# Design review: an antibody Fv against a predicted bacterial acetyltransferase

The starting design is an antibody Fv that sits across a helical patch, several strand residues and a long loop of its target, a predicted bacterial acetyltransferase. All structures and binding effects here are computed rather than measured.

Target sequence: MIIENVLPKDYAEMLSVWENSVRATHDFISDEDIEFFKPIIMEHAFPSVTLRCIKNNNGAILGFIGVLNQKIEMLFILNEARGEGIGTALLTYAVNELNAESVDVNEQNPQAVGFYQHMGFKVESRSELDDMGKPFPILHMKL

Starting design: VH: QVQLVQSGAEVKKPGSSVKVSCKASGGSYDDASIHWVRQAPGQGLEWIGRIWTTYLFANYNQKFKGRATITADKSTSTAYMELSSLRSEDTAVYYCARNDYREDEPGVYWGQGTLVTVSS VL: QIQLTQSPSSLSASVGDRVTITCSASSSDDALYWYQQKPGKAPKAWIYYNDKLASGVPSRFSGSGSGTDYTLTISSLQPEDFATYYCQQQYYTLSTFGGGTKVEIK

Predicted structure:
Amino acid sequence: MIIENVLPKDYAEMLSVWENSVRATHDFISDEDIEFFKPIIMEHAFPSVTLRCIKNNNGAILGFIGVLNQKIEMLFILNEARGEGIGTALLTYAVNELNAESVDVNEQNPQAVGFYQHMGFKVESRSELDDMGKPFPILHMKL
Amino acid sequence: QVQLVQSGAEVKKPGSSVKVSCKASGGSYDDASIHWVRQAPGQGLEWIGRIWTTYLFANYNQKFKGRATITADKSTSTAYMELSSLRSEDTAVYYCARNDYREDEPGVYWGQGTLVTVSS
Amino acid sequence: QIQLTQSPSSLSASVGDRVTITCSASSSDDALYWYQQKPGKAPKAWIYYNDKLASGVPSRFSGSGSGTDYTLTISSLQPEDFATYYCQQQYYTLSTFGGGTKVEIK
């Protein structure tokens, strides 16, 4: 698997990957929440983080990771591409090449919690509310 | 223990601008929400806006859009609120408040307040 | 846009009285906050996430409610409890405060 850079022209496709992944893995998030997050991700998150992606042979983005200040801000895999080692490849790259050492995970997403624990992250603390003040508890994990 | 220290009182003329600072100590500054709130003499609390320090993304009360600018400097752990085109009704104590959601008991910490007096 | 109607705007009560302050939101929200403010002082966080007491808040205070209707209750009013109490609610990136309730000792 080849880890590739992201360009601004890729942002629209990456947002679609994010939406596809979130709808499959975050059943506690409403349609209204998703539409609220889209402009924040597009206009603020994508430009602020260091982004890397993995593509298929046709150049379609299968997944991506975003790192800022040694923290994994984003890791999203196209739902149809899950189970193929893409998340492991992206996370391994972020830890080794981007110095990623921490991540925040929704407690209500036990598969993601299990993935990071398998990769050696440990729960350091918990918040009752997310960064937006919504009642989605967050586990603060560190390698 | 988070502490917020604000800049000192200011006297301003109508039509000018004021910039109030809020320096935080303790806790992580990344992933913080810094609110700005004002209170005119004898009045209630009025929310001006907030900044999320993760992406330096600010949101504003519609009443203050176009006049208020909220910024932050992560390297100094300092947030700023600038209010332009000042008028007498902007005379108030301006507070910063930090939400810290990293514990099971969320903390909301307030600065000491900054009196801004707008007079001719 | 969230509107918070806080009631009453003021009340006068005796030491030992049970006091209830209400906060009604114009739309449903998952979290409401309460602050205590004394004259000439910054507000202090008092109740978080509807019913969680801030550190150092006496157990005679309680918060309750969900959806659009919330209360702050003082089970036995003490002289140090006279202050103005504010509720605050968030809706996505926006926030608002209630108008405040001034509690006076009779």

Numbering runs sequentially along each chain. Binder residues are marked VH or VL, and unmarked residues belong to the target.

On the helical side, VH Trp52, VH Tyr55 and VH Phe57 cover Ile40, His44 and Ala45, while VL Tyr92 and VL Thr93 meet Phe36. VH Tyr101 and VL Tyr49 rest on the loop around Leu129. VH Asp31 forms a salt bridge with Lys71 but lies close to the like charges of Glu73, Asp104 and Asp131.

## Trial 1: VL Asp30Asn

Note on VL Asp30Asn: predicted binding goes down. The aspartate rests against Pro135, and asparagine keeps its size while removing its charge. The variant cannot be placed reliably on the target, so the cause is unclear.

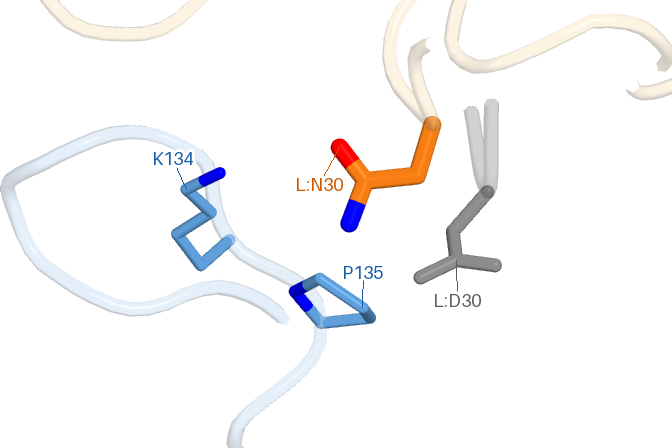
VL Asp30Asn near Lys134 and Pro135, with the old side chain gray, the new one orange and target residues blue. In every panel, a dashed line is a polar contact in that particular model; only those that persist from model to model count as bonds in the text.

## Trial 2: VH Tyr55Phe, VL Lys52Pro, VL Tyr92Arg

If you make VH Tyr55Phe, VL Lys52Pro and VL Tyr92Arg, modelled binding goes down. In the parent sequence, VH Tyr55 hydrogen-bonds to Glu73, VL Lys52 touches Glu128, and VL Tyr92 lies against Glu32, Asp33, Phe36 and Lys134. No dependable pose emerges, and the edits' effects cannot be separated.

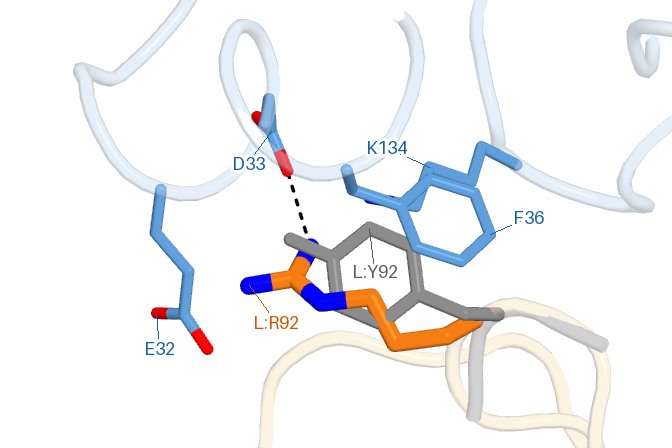
VL Tyr92Arg with Glu32, Asp33, Phe36 and Lys134.

## Trial 3: VH Asp104Gln, VL Tyr91His, VL Tyr92Lys

VH Asp104Gln, VL Tyr91His and VL Tyr92Lys versus the parent sequence: weaker in prediction. VH Asp104 only grazes Arg126 and Glu128, whereas the tyrosines hydrogen-bond to Glu32 and Asp33, respectively. Lysine might seem suited to those acids, but it gives up an aromatic ring beside Phe36. With the new pose uncertain, that explanation remains tentative.

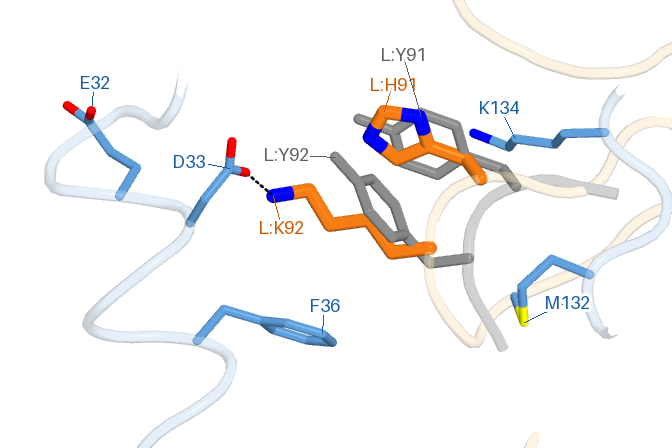
VL Tyr92Lys and VL Tyr91His with Glu32, Asp33, Phe36, Met132 and Lys134.

## Trial 4: VH Gly107Ser

Summary for VH Gly107Ser: a predicted improvement, carried forward. Neither residue keeps contact with the target. Elsewhere, VH Tyr55 reaches Ser48, VH Tyr101 reaches Asp130, and VL Tyr33 gains a hydrogen bond to the Gly133 backbone. Serine is less flexible than glycine and may help by steadying CDR-H3.

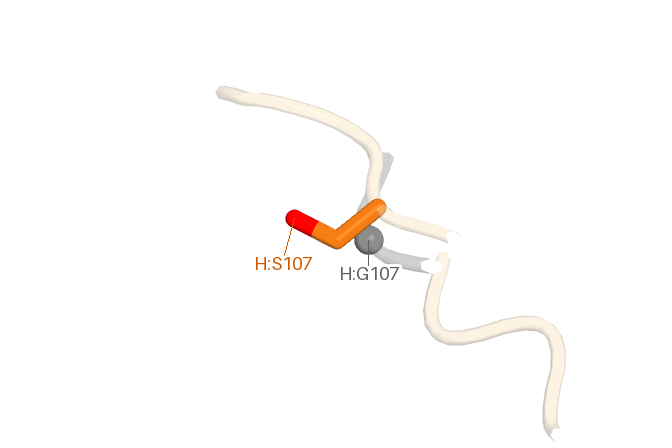
VH Gly107Ser, with no target residue near enough to draw.

## Trial 5: VH Asp31Arg, VH Thr54Leu

The variant with VH Asp31Arg and VH Thr54Leu is predicted to bind more tightly than the parent sequence, and both edits stay. Arginine forms salt bridges with Glu73 and Asp131, although Lys71 becomes a like-charged neighbor. Leucine settles against Glu73, which threonine only brushes, and VH Tyr55 loses its hydrogen bond there. A positive charge plausibly suits this mostly acidic patch, but neither edit is tested alone.

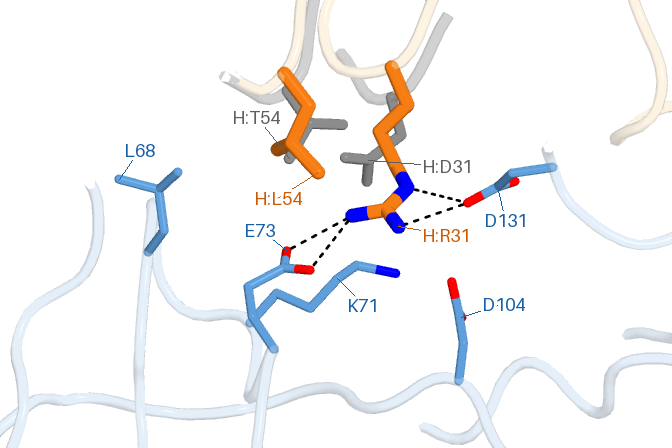
VH Asp31Arg and VH Thr54Leu with Leu68, Lys71, Glu73, Asp104 and Asp131.

## Trial 6: VH Trp52Ser, VH Tyr55Phe, VH Asn99Ala

Note on VH Trp52Ser, VH Tyr55Phe and VH Asn99Ala: computed binding drops sharply. VH Trp52 covers Met132, VH Tyr55 covers His44, Ala45 and Ser48, and VH Asn99 has no stable contact. Losing the large indole could leave a gap over the methionine, though there is no trustworthy pose to confirm it.

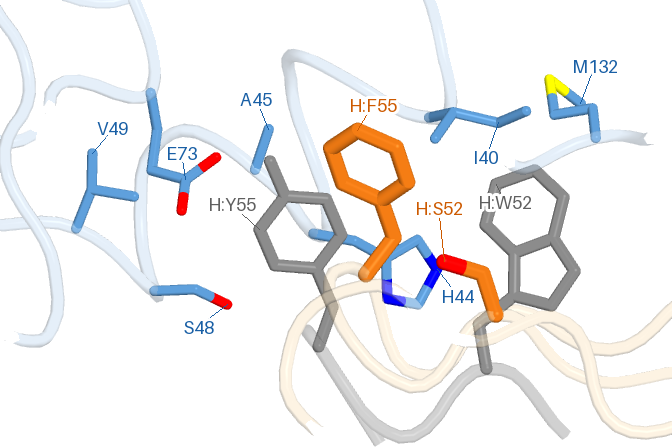
VH Tyr55Phe and VH Trp52Ser with target residues including His44, Ala45, Ser48 and Met132.

## Trial 7: VL Thr93Ser

If you make VL Thr93Ser, predicted binding goes down. Serine still touches Phe36 despite lacking threonine's methyl group. VL Tyr91 and VL Tyr92 lose hydrogen bonds to Glu32 and the Asp33 backbone, respectively. Meanwhile VL Tyr92 gains contact with Phe37 and a hydrogen bond to Asp130, and VH Phe57 reaches Phe36. This mixed exchange does not clearly explain the loss.

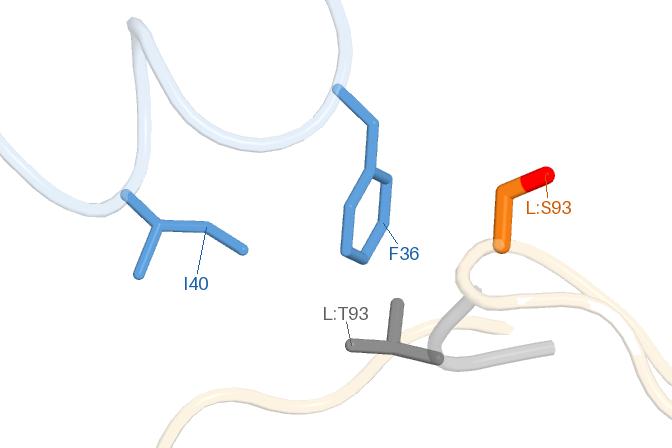
VL Thr93Ser with Phe36 and Ile40.

## Trial 8: VH Phe57His, VL Asp30Ser, VL Tyr33Phe

VH Phe57His, VL Asp30Ser and VL Tyr33Phe versus the parent sequence: much weaker, as modelled. VH Phe57 sits on Ile40 and His44, VL Asp30 meets Pro135, and VL Tyr33 skims Leu129 and Gly133. The more polar histidine may suit Ile40 poorly, but the variant's placement is unresolved and any of the edits could contribute.

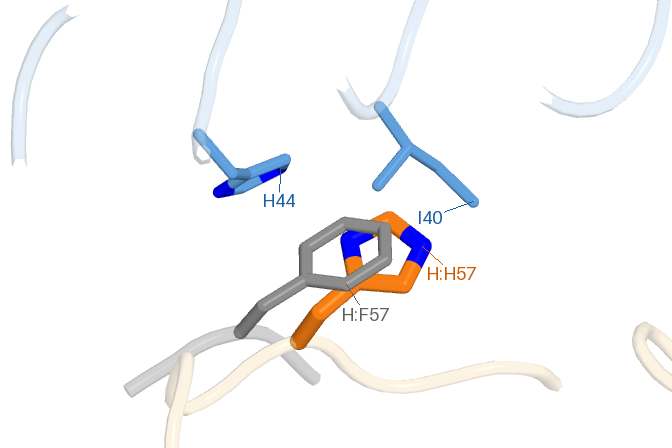
VH Phe57His with Ile40 and His44.

## Trial 9: VL Asp30Phe

Summary for VL Asp30Phe: a large predicted setback. A bulky hydrophobic ring replaces the small acid beside Pro135. Crowding or lost charge could be responsible, but no reliable structure distinguishes them.

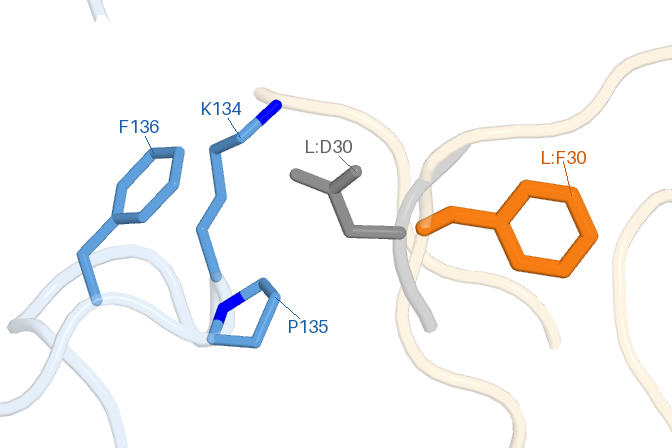
VL Asp30Phe with Lys134, Pro135 and Phe136.

## Trial 10: VL Leu94Ser

The VL Leu94Ser variant is expected to bind more tightly than the parent sequence and takes its place. Neither side chain makes lasting contact with the target. VL Tyr92 trades Glu32 for Phe37 and a hydrogen bond to Asp130, while VH Phe57 reaches Phe36. The same shifts accompany the loss in trial 7, so they cannot by themselves explain this gain.

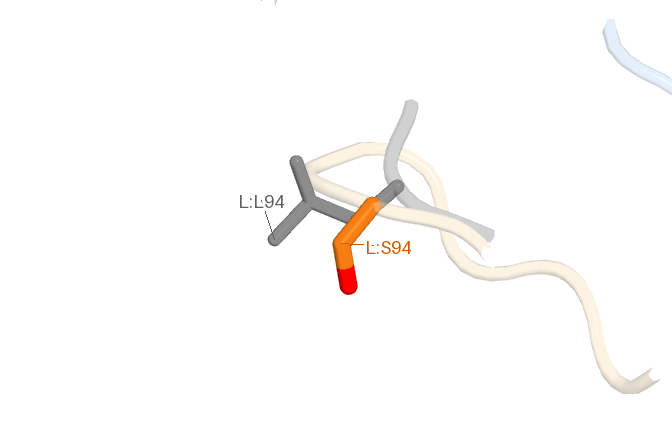
VL Leu94Ser, with the old binder overlaid on the new pose and no target residue near enough to draw.

## Trial 11: VH Tyr55Phe

Note on VH Tyr55Phe, now made alone: predicted binding goes down. The ring still covers His44, Ala45 and Ser48, but a backbone hydrogen bond to His44 disappears, as does packing from VL Lys52 to Glu128 and VL Tyr92 to Asp130. The hydroxyl may help indirectly by influencing how the Fv sits.

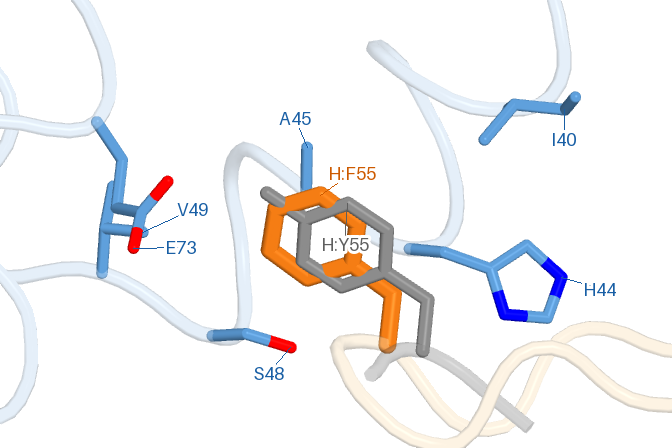
VH Tyr55Phe with Ile40, His44, Ala45, Ser48, Val49 and Glu73.

## Trial 12: VH Ser33Thr, VH Glu103Gly, VL Asp30Asn

If you make VH Ser33Thr, VH Glu103Gly and VL Asp30Asn, computed binding goes up, and all three carry forward. Glycine forms a backbone hydrogen bond to Ser127, which glutamate only grazes, perhaps because the loop bends more freely. Threonine adds a light touch on Met132, and asparagine gives up an already faint contact with Pro135. Given trial 1, VL Asp30Asn may be tolerated or outweighed here rather than helpful.

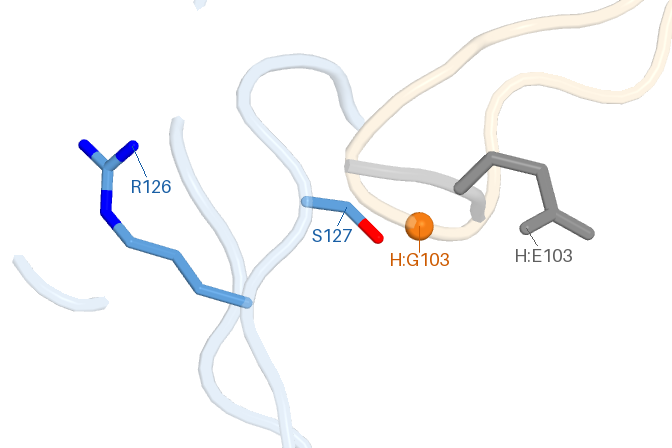
VH Glu103Gly with Arg126 and Ser127.

## Trial 13: VH Phe57Thr, VL Tyr92Met, VL Thr93Tyr

VH Phe57Thr, VL Tyr92Met and VL Thr93Tyr versus the parent sequence: far weaker in prediction. The new threonine keeps Ile40 but loses Phe36 and His44. Methionine retains Phe36, Phe37, Met132 and Lys134 but loses Asp33, Phe136 and the Asp130 hydrogen bond. The new tyrosine adds Glu32, apparently too little to offset the aromatic coverage lost elsewhere.

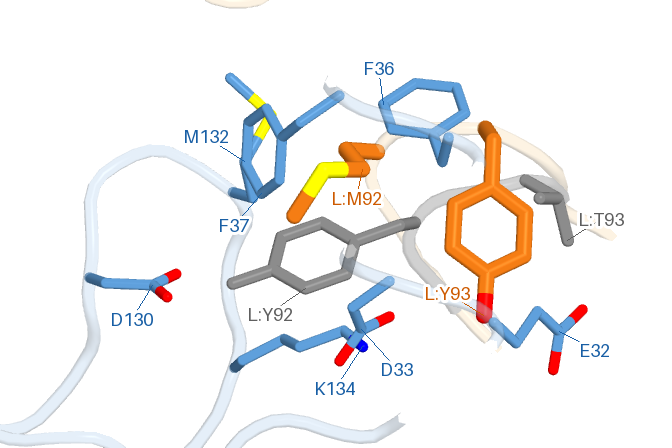
VL Tyr92Met and VL Thr93Tyr with Glu32, Asp33, Phe36, Phe37, Asp130, Met132 and Lys134.

## Trial 14: VH Arg31Asn, VH Tyr101Arg, VL Tyr92Ile

Summary for VH Arg31Asn, VH Tyr101Arg and VL Tyr92Ile: a major computed setback. The edits remove the charge paired with Glu73 and Asp131, the ring lying along Leu129 and Met132, and the ring bridging helix and loop. No credible pose results, and the loss cannot be assigned to one edit.

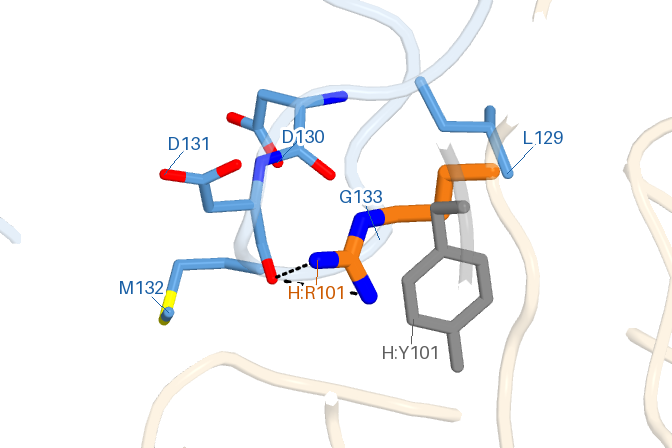
VH Tyr101Arg with Leu129, Asp130, Asp131, Met132 and Gly133.

## The resulting design and the target's preferences

The best design comes from trial 12. It carries Asp31Arg, Ser33Thr, Thr54Leu, Glu103Gly and Gly107Ser in VH, plus Asp30Asn and Leu94Ser in VL. It is predicted to bind far better than the starting design, with moderate confidence in the modelled interface.

Final design: VH: QVQLVQSGAEVKKPGSSVKVSCKASGGSYDRATIHWVRQAPGQGLEWIGRIWTLYLFANYNQKFKGRATITADKSTSTAYMELSSLRSEDTAVYYCARNDYRGDEPSVYWGQGTLVTVSS VL: QIQLTQSPSSLSASVGDRVTITCSASSSDNALYWYQQKPGKAPKAWIYYNDKLASGVPSRFSGSGSGTDYTLTISSLQPEDFATYYCQQQYYTSSTFGGGTKVEIK

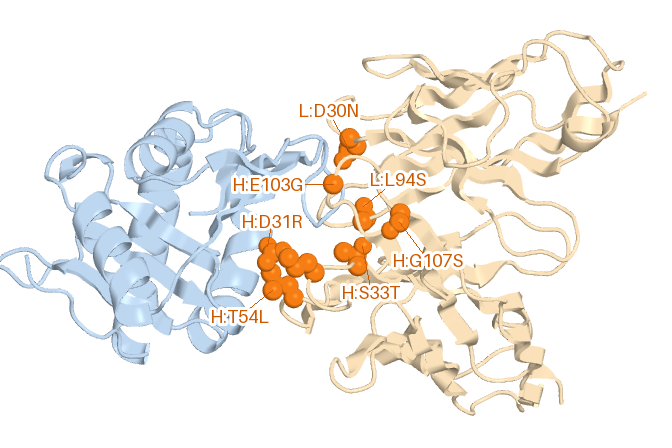
The whole final complex, with the target pale blue, the binder pale orange and side chains that differ from the start as orange spheres.

The predictions favor aromatic coverage of both the helical patch and the loop. VL Tyr92 spans them, touching Phe36, Phe37 and Met132 and hydrogen-bonding to Asp130. VH Tyr55 and VH Phe57 cover the surface around His44, while VH Trp52, VH Tyr101 and VL Tyr49 line the loop. The favored design also pairs VH Arg31 with Glu73 and Asp131, VH Arg102 with the target's Asp104, and the VH Gly103 backbone with Ser127. Away from direct contact, serine is favored at VH 107 and VL 94.

Single edits argue against phenylalanine at VH 55, serine at VL 93 and especially phenylalanine at VL 30, where even asparagine is unfavorable alone. Replacing VL Tyr92, VH Trp52, VH Phe57 or VH Tyr101 always accompanies weaker predicted binding. That evidence comes only from combined edits, but it favors keeping those rings.